# Side-chain swaps in a nanobody against a DUF721 domain

The site on this DUF721 domain-containing protein from Bacteroidota poses a problem of mixed chemistry. Its helices present leucine, isoleucine, valine and methionine among acidic and basic side chains, so a binder must cover nonpolar surface without burying charges that have no partner.

Target sequence: MIEMENRDVPERKEKKISDVIQRVYNKYRITQKMDEIELVKVWEDIVGELISRHTSSISMKGKTLYVTFDQAPLKNEMFLQKELIIKAVNERMGEGFLKKIFIG

Starting nanobody (VHH) sequence: DVQLVESGGGLVNPGGSLRLSCAASGRPFEFLSFGWFRQAPGKEREFVVAIDPDGNTKDAVSLEGRFTISRDNAKNTVYLQINSLRPEDTAVYYCASGPNIRLRLLPPPENYNYWGQGTLVTVSS

All structures and effects on binding are computed from a model's assessment of the interface, and none is measured. Residues are numbered sequentially along each chain, without an antibody numbering scheme. Each round swaps binder residues in the parent sequence, the best design so far, and is compared with it.

## Round 1: N100Y and I101Y

Predicted affinity falls with N100Y and I101Y in CDR3. In the parent, N100 lies against target V47 and hydrogen-bonds to its backbone, while I101 contacts target A88. Both tyrosines only graze target I46, which suggests that adjacent bulky rings fit this part of the loop poorly.

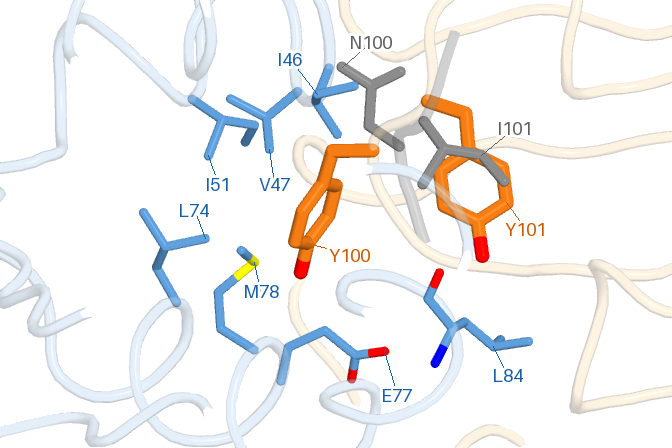
N100Y and I101Y near target I46, V47 and L84, with old side chains in gray, new ones in orange and target residues in blue. Throughout, dashed lines are the polar contacts of just the one model drawn; the discussion ignores those that don't recur across predictions.

## Round 2: F31N and L32N

The CDR1 swaps F31N and L32N give a large predicted loss. The parent's F31 sits among target L50, I51, H54, Q71 and L74, and its L32 rests on target E77. The variant has no reliable modelled pose, but small polar amides are plausibly poor cover for the largely nonpolar patch around the ring.

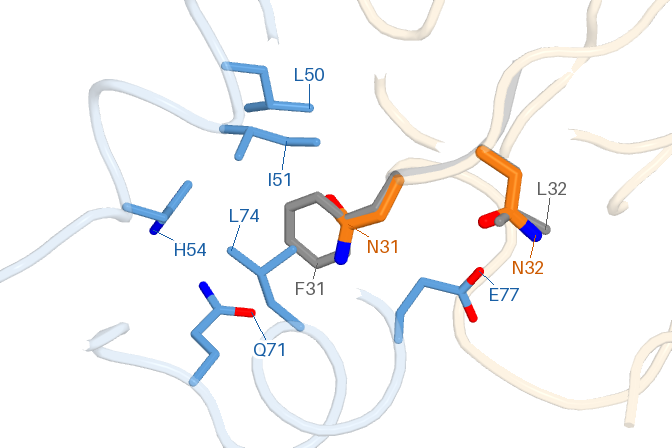
F31N and L32N laid onto the parent's pose, with target L50, I51, H54, Q71, L74 and E77.

## Round 3: L32P and P99Y

Combining L32P in CDR1 with P99Y in CDR3 is predicted to be deleterious. Before the swaps, L32 meets target E77 and P99 lies against target Q81 and L84; afterwards, the binder's placement is uncertain. Proline restricts the backbone, so adding it to one loop and removing it from another may reshape both.

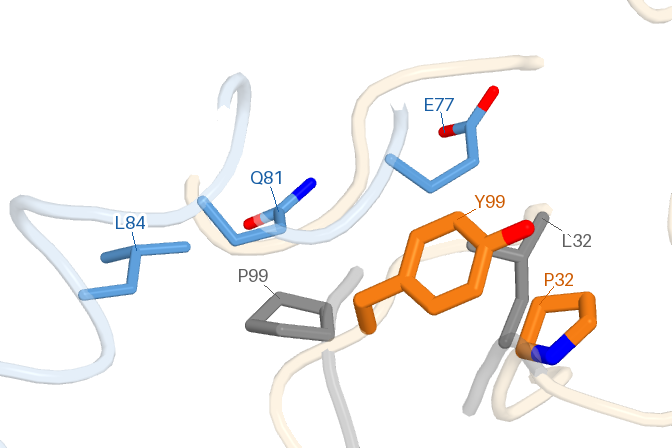
P99Y and L32P with target E77, Q81 and L84.

## Round 4: P53L and E110Q

P53L in CDR2 and E110Q in CDR3 are together expected to reduce affinity. L53 settles against target L50 and I51, where proline only brushes L50, and Q110 gives up the glutamate's faint contact with target L84 and K87. Meanwhile, binder P28 loses target P73 and E77, and binder F31 loses target H54. The added CDR2 packing may come at the expense of CDR1's fit.

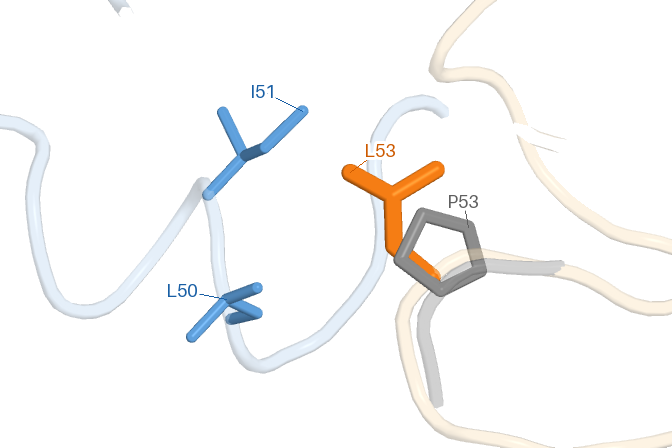
P53L beside target L50 and I51.

## Round 5: F31L and N100Y

A predicted loss follows F31L and N100Y. Without a dependable pose, the cause can only be inferred. Leucine stays hydrophobic but lacks the broad ring that meets target L50, I51 and L74, and tyrosine removes the amide that bonds to the backbone of target V47.

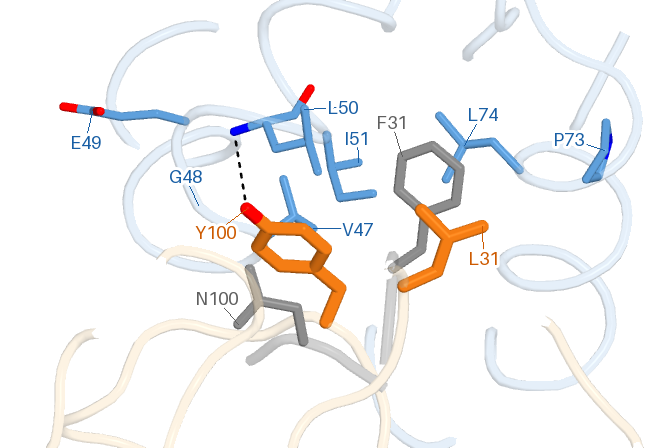
N100Y and F31L with target V47, L50, I51 and L74.

## Round 6: P99M and I101K

With P99M and I101K in CDR3, predicted affinity falls sharply. The original residues cover target Q81, L84 and A88, whereas their replacements cannot be placed with confidence. Methionine may loosen the loop, and lysine would bring a charge toward nonpolar surface near target K87 and R92.

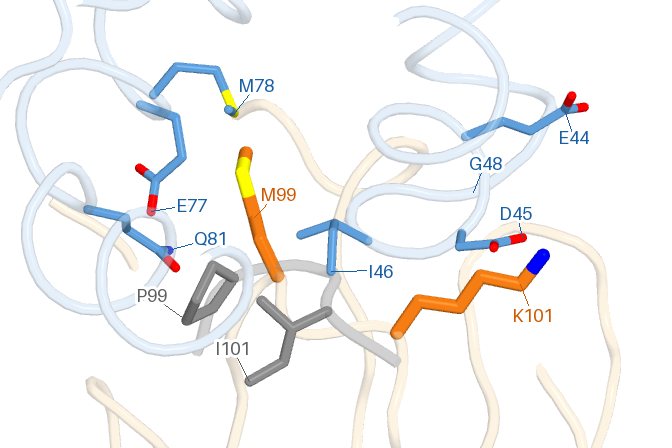
P99M and I101K with target D45, I46, E77, M78 and Q81.

## Round 7: F31M and P99T

F31M with P99T is predicted to be strongly deleterious. A flexible chain replaces the ring at target L50 and L74, and a polar side chain replaces the proline at target Q81. No trustworthy pose emerges, though the loss of rigid shape in both loops is a possible cause.

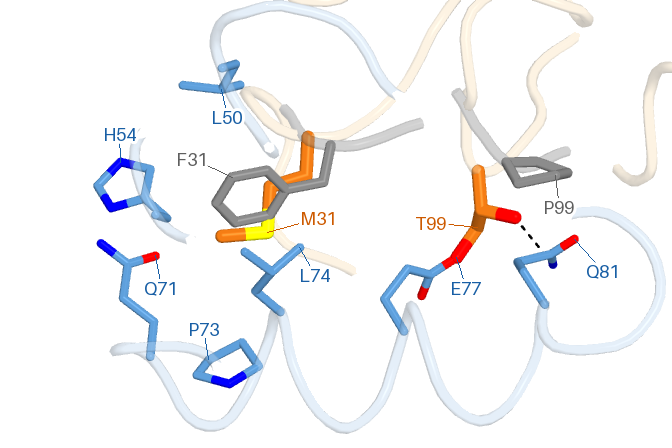
F31M and P99T with target L50, H54, L74, E77 and Q81.

## Round 8: F31K and P99T

Pairing F31K with P99T is expected to reduce affinity greatly. The new contacts are unresolved, but lysine in the phenylalanine's place would put a charge against target L50, I51 and L74. Because P99T also appears in round 7, its share of either loss cannot be separated from that of position 31.

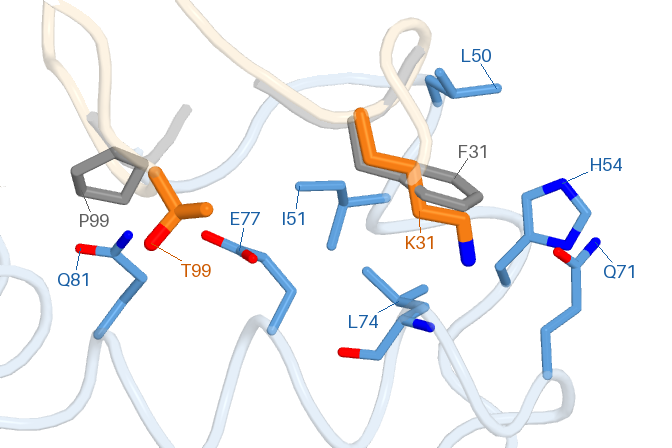
F31K and P99T laid onto the parent's pose, with target L50, I51, L74, E77 and Q81.

## Round 9: L32G and Y112S

L32G in CDR1 and Y112S in CDR3 are predicted to be neutral, and the parent sequence is kept. Glycine gives up the contact with target E77, while position 112 has no stable target contact in either form. Binder I101 gains target I85, but binder P28, L105 and N111 each lose some packing. The L32 side chain appears dispensable, which points to F31N as the likelier problem in round 2.

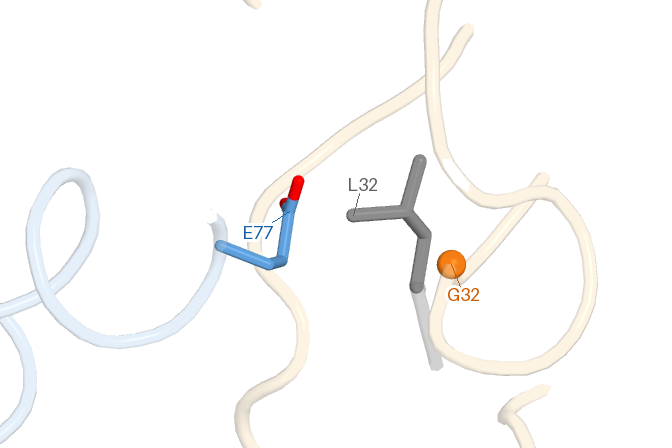
L32G beside target E77.

## Round 10: F31M and I101P

Predicted affinity falls steeply for F31M with I101P. The parent contacts the target's L50 patch and A88 through these positions, while the variant has no well-defined pose. Besides the missing aromatic ring, proline removes a backbone NH and may distort CDR3 next to the backbone hydrogen bond between binder R102 and target I46.

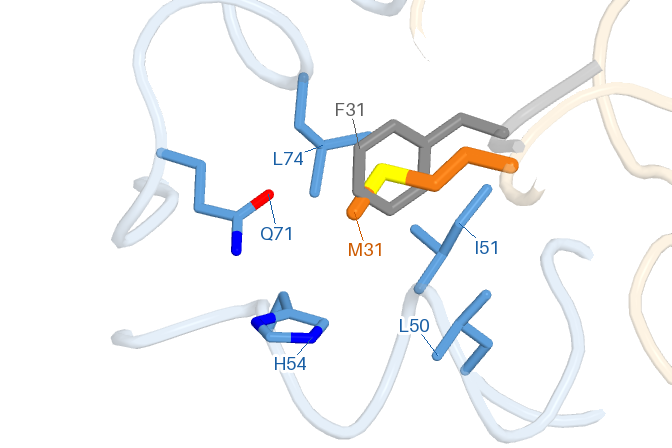
F31M with target L50, I51, H54, Q71 and L74.

## Round 11: E30M and F31V

The neighbouring CDR1 swaps E30M and F31V produce a large predicted loss. E30 only skims target L50 in the parent, and neither new residue can be located reliably. Valine is probably too short to span the surface that phenylalanine covers, and an extra nonpolar chain next door does not appear to compensate.

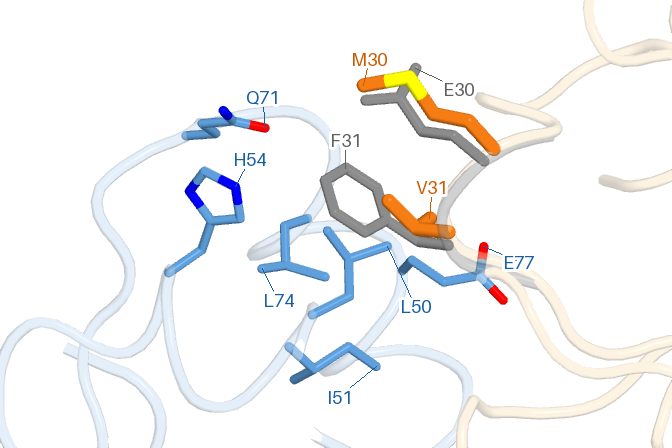
F31V and E30M with target L50, I51, H54, Q71 and L74.

## Round 12: F31D and D54N

F31D in CDR1 with D54N in CDR2 is expected to reduce affinity severely. The parent's D54 hydrogen-bonds to the backbone of target E49 and L50, close to the negative charge of E49. Asparagine could ease that repulsion, but the pose is too uncertain to tell. Any benefit is plausibly outweighed by placing a carboxylate at position 31, facing nonpolar surface.

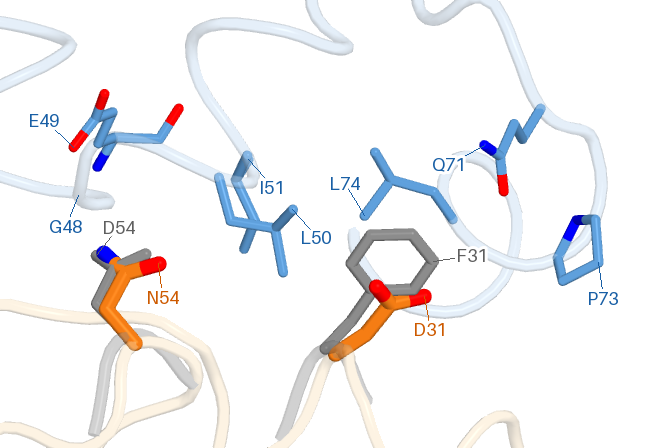
F31D and D54N laid onto the parent's pose, with target E49, L50, I51 and L74.

## Round 13: R27L and N100S

R27L in CDR1 and N100S in CDR3 give a large predicted gain, and both enter the parent sequence. Where asparagine bonds to the backbone of target V47, S100 sits against target I51 and hydrogen-bonds through its own backbone to target Q81. L27 drops the arginine's salt bridge with target E77 and finds no lasting contact, and binder R102 loses its salt bridge with target D45.

These ion pairs therefore seem inessential. The smaller serine may let CDR3 seat more snugly, although neither swap is tested alone.

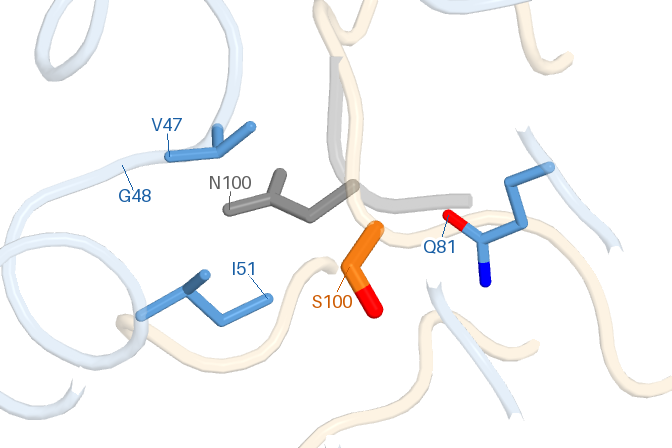
N100S with target V47, G48, I51 and Q81.

## Round 14: P99D and I101P

On the new parent, P99D and I101P are predicted to be highly deleterious. P99 and I101 both contact target L84 beforehand, with P99 also meeting target Q81, and the variant yields no credible pose. Aspartate would bring a negative charge near target E77, and shifting the proline along CDR3 may alter the loop's path.

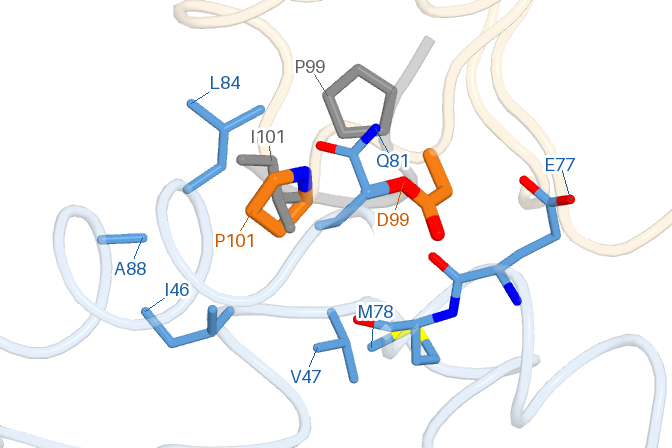
I101P and P99D with target I46, E77, M78, Q81 and L84.

## Round 15: I101L and R102K

Predicted affinity is essentially unchanged by I101L and R102K, so neither is carried forward. L101 keeps target L84 and adds target I46. K102 retains the arginine's packing and backbone hydrogen bond with I46, touches target G48 and forms a salt bridge with target D45. Conservative swaps seem tolerated here, perhaps because they preserve nonpolar character, charge and the backbone bond, but the extra contacts bring no clear advantage.

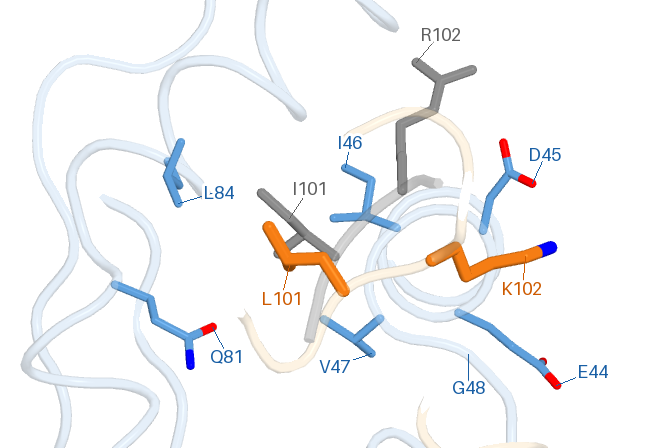
R102K and I101L with target D45, I46, G48 and L84.

## Round 16: P28G and I101F

A large predicted loss accompanies P28G in CDR1 and I101F in CDR3. Proline rests on target P73 and E77, whereas glycine scarcely reaches P73. F101 keeps target L84 and adds V47 and I85, but binder L105 loses target A88 and binder D54 loses target G48. A more flexible CDR1, a ring that displaces its neighbours, or both could be responsible.

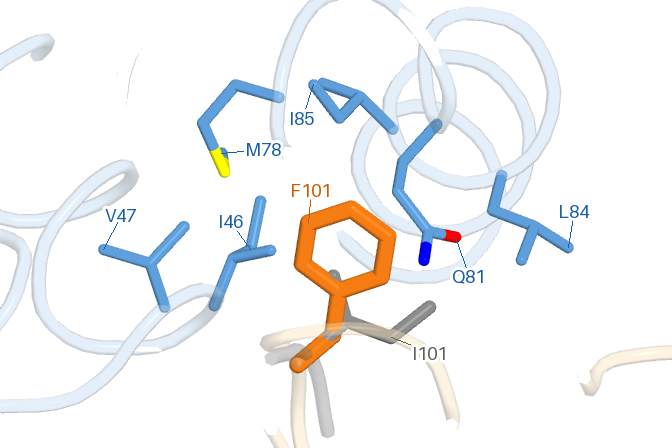
I101F with target V47, M78, Q81, L84 and I85.

## Round 17: G98V and L105F

The CDR3 swaps G98V and L105F are expected to enhance affinity, and both are kept. L105 contacts only target A88, while F105 extends along the helix over L84, K87, A88 and E91. V98 stays peripheral, lightly touching target L84 as well as the Q81 that glycine brushes.

Elsewhere, binder P99 gains target E77 and M78 and binder E30 gains target L50, while binder L32 and D54 shed contacts. The ring's wider coverage, probably including the aliphatic stems of the charged residues, is a reasonable explanation, though valine may also help by stiffening the loop.

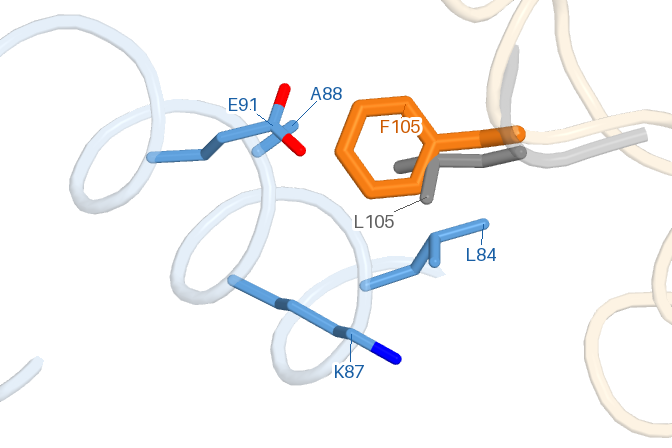
L105F with target L84, K87, A88 and E91.

## The design with R27L, G98V, N100S and L105F

The best design combines the swaps of rounds 13 and 17. Its predicted affinity is far above that of the starting nanobody, and its interface is modelled with confidence.

Final sequence: DVQLVESGGGLVNPGGSLRLSCAASGLPFEFLSFGWFRQAPGKEREFVVAIDPDGNTKDAVSLEGRFTISRDNAKNTVYLQINSLRPEDTAVYYCASVPSIRLRFLPPPENYNYWGQGTLVTVSS

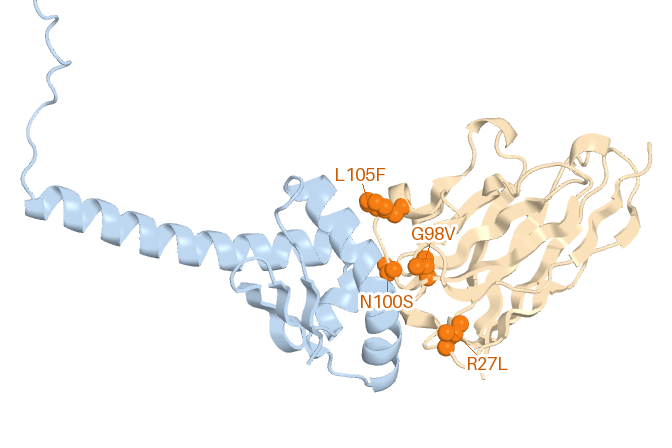
The whole final complex, with the target in pale blue, the binder in pale orange and side chains that differ from the start as orange spheres.

## What the predictions favor

In CDR1, the predictions favor phenylalanine at binder position 31, covering target L50, I51, H54, Q71 and L74, supported by P28 against target P73 and E77. In CDR3, they favor P99 against target E77, M78 and Q81, followed by a small polar residue: in the final model, S100 contacts target I51 and bonds to the backbone of target V47. Position 101 suits isoleucine or leucine beside target L84, and an aromatic ring at 105, introduced together with V98, covers the target helix from L84 to E91.

Positive charges complement this packing. Arginine or lysine at binder position 102 bonds backbone to backbone with target I46 and can pair with target D45, as R102 does again in the final model. Binder R104 pairs with target E91, although it is never varied. The original side chains at binder positions 27, 32 and 112 appear dispensable.

The predictions disfavor every variant that replaces F31 or P99, as well as those with glycine at 28, leucine at 53, tyrosine at 100, or an aromatic residue, lysine or proline at 101. Because all swaps come in pairs, these assignments remain inferences. Overall, the modelled site favors well-fitted nonpolar side chains and preserved loop shapes, and added contacts alone do not ensure a predicted gain.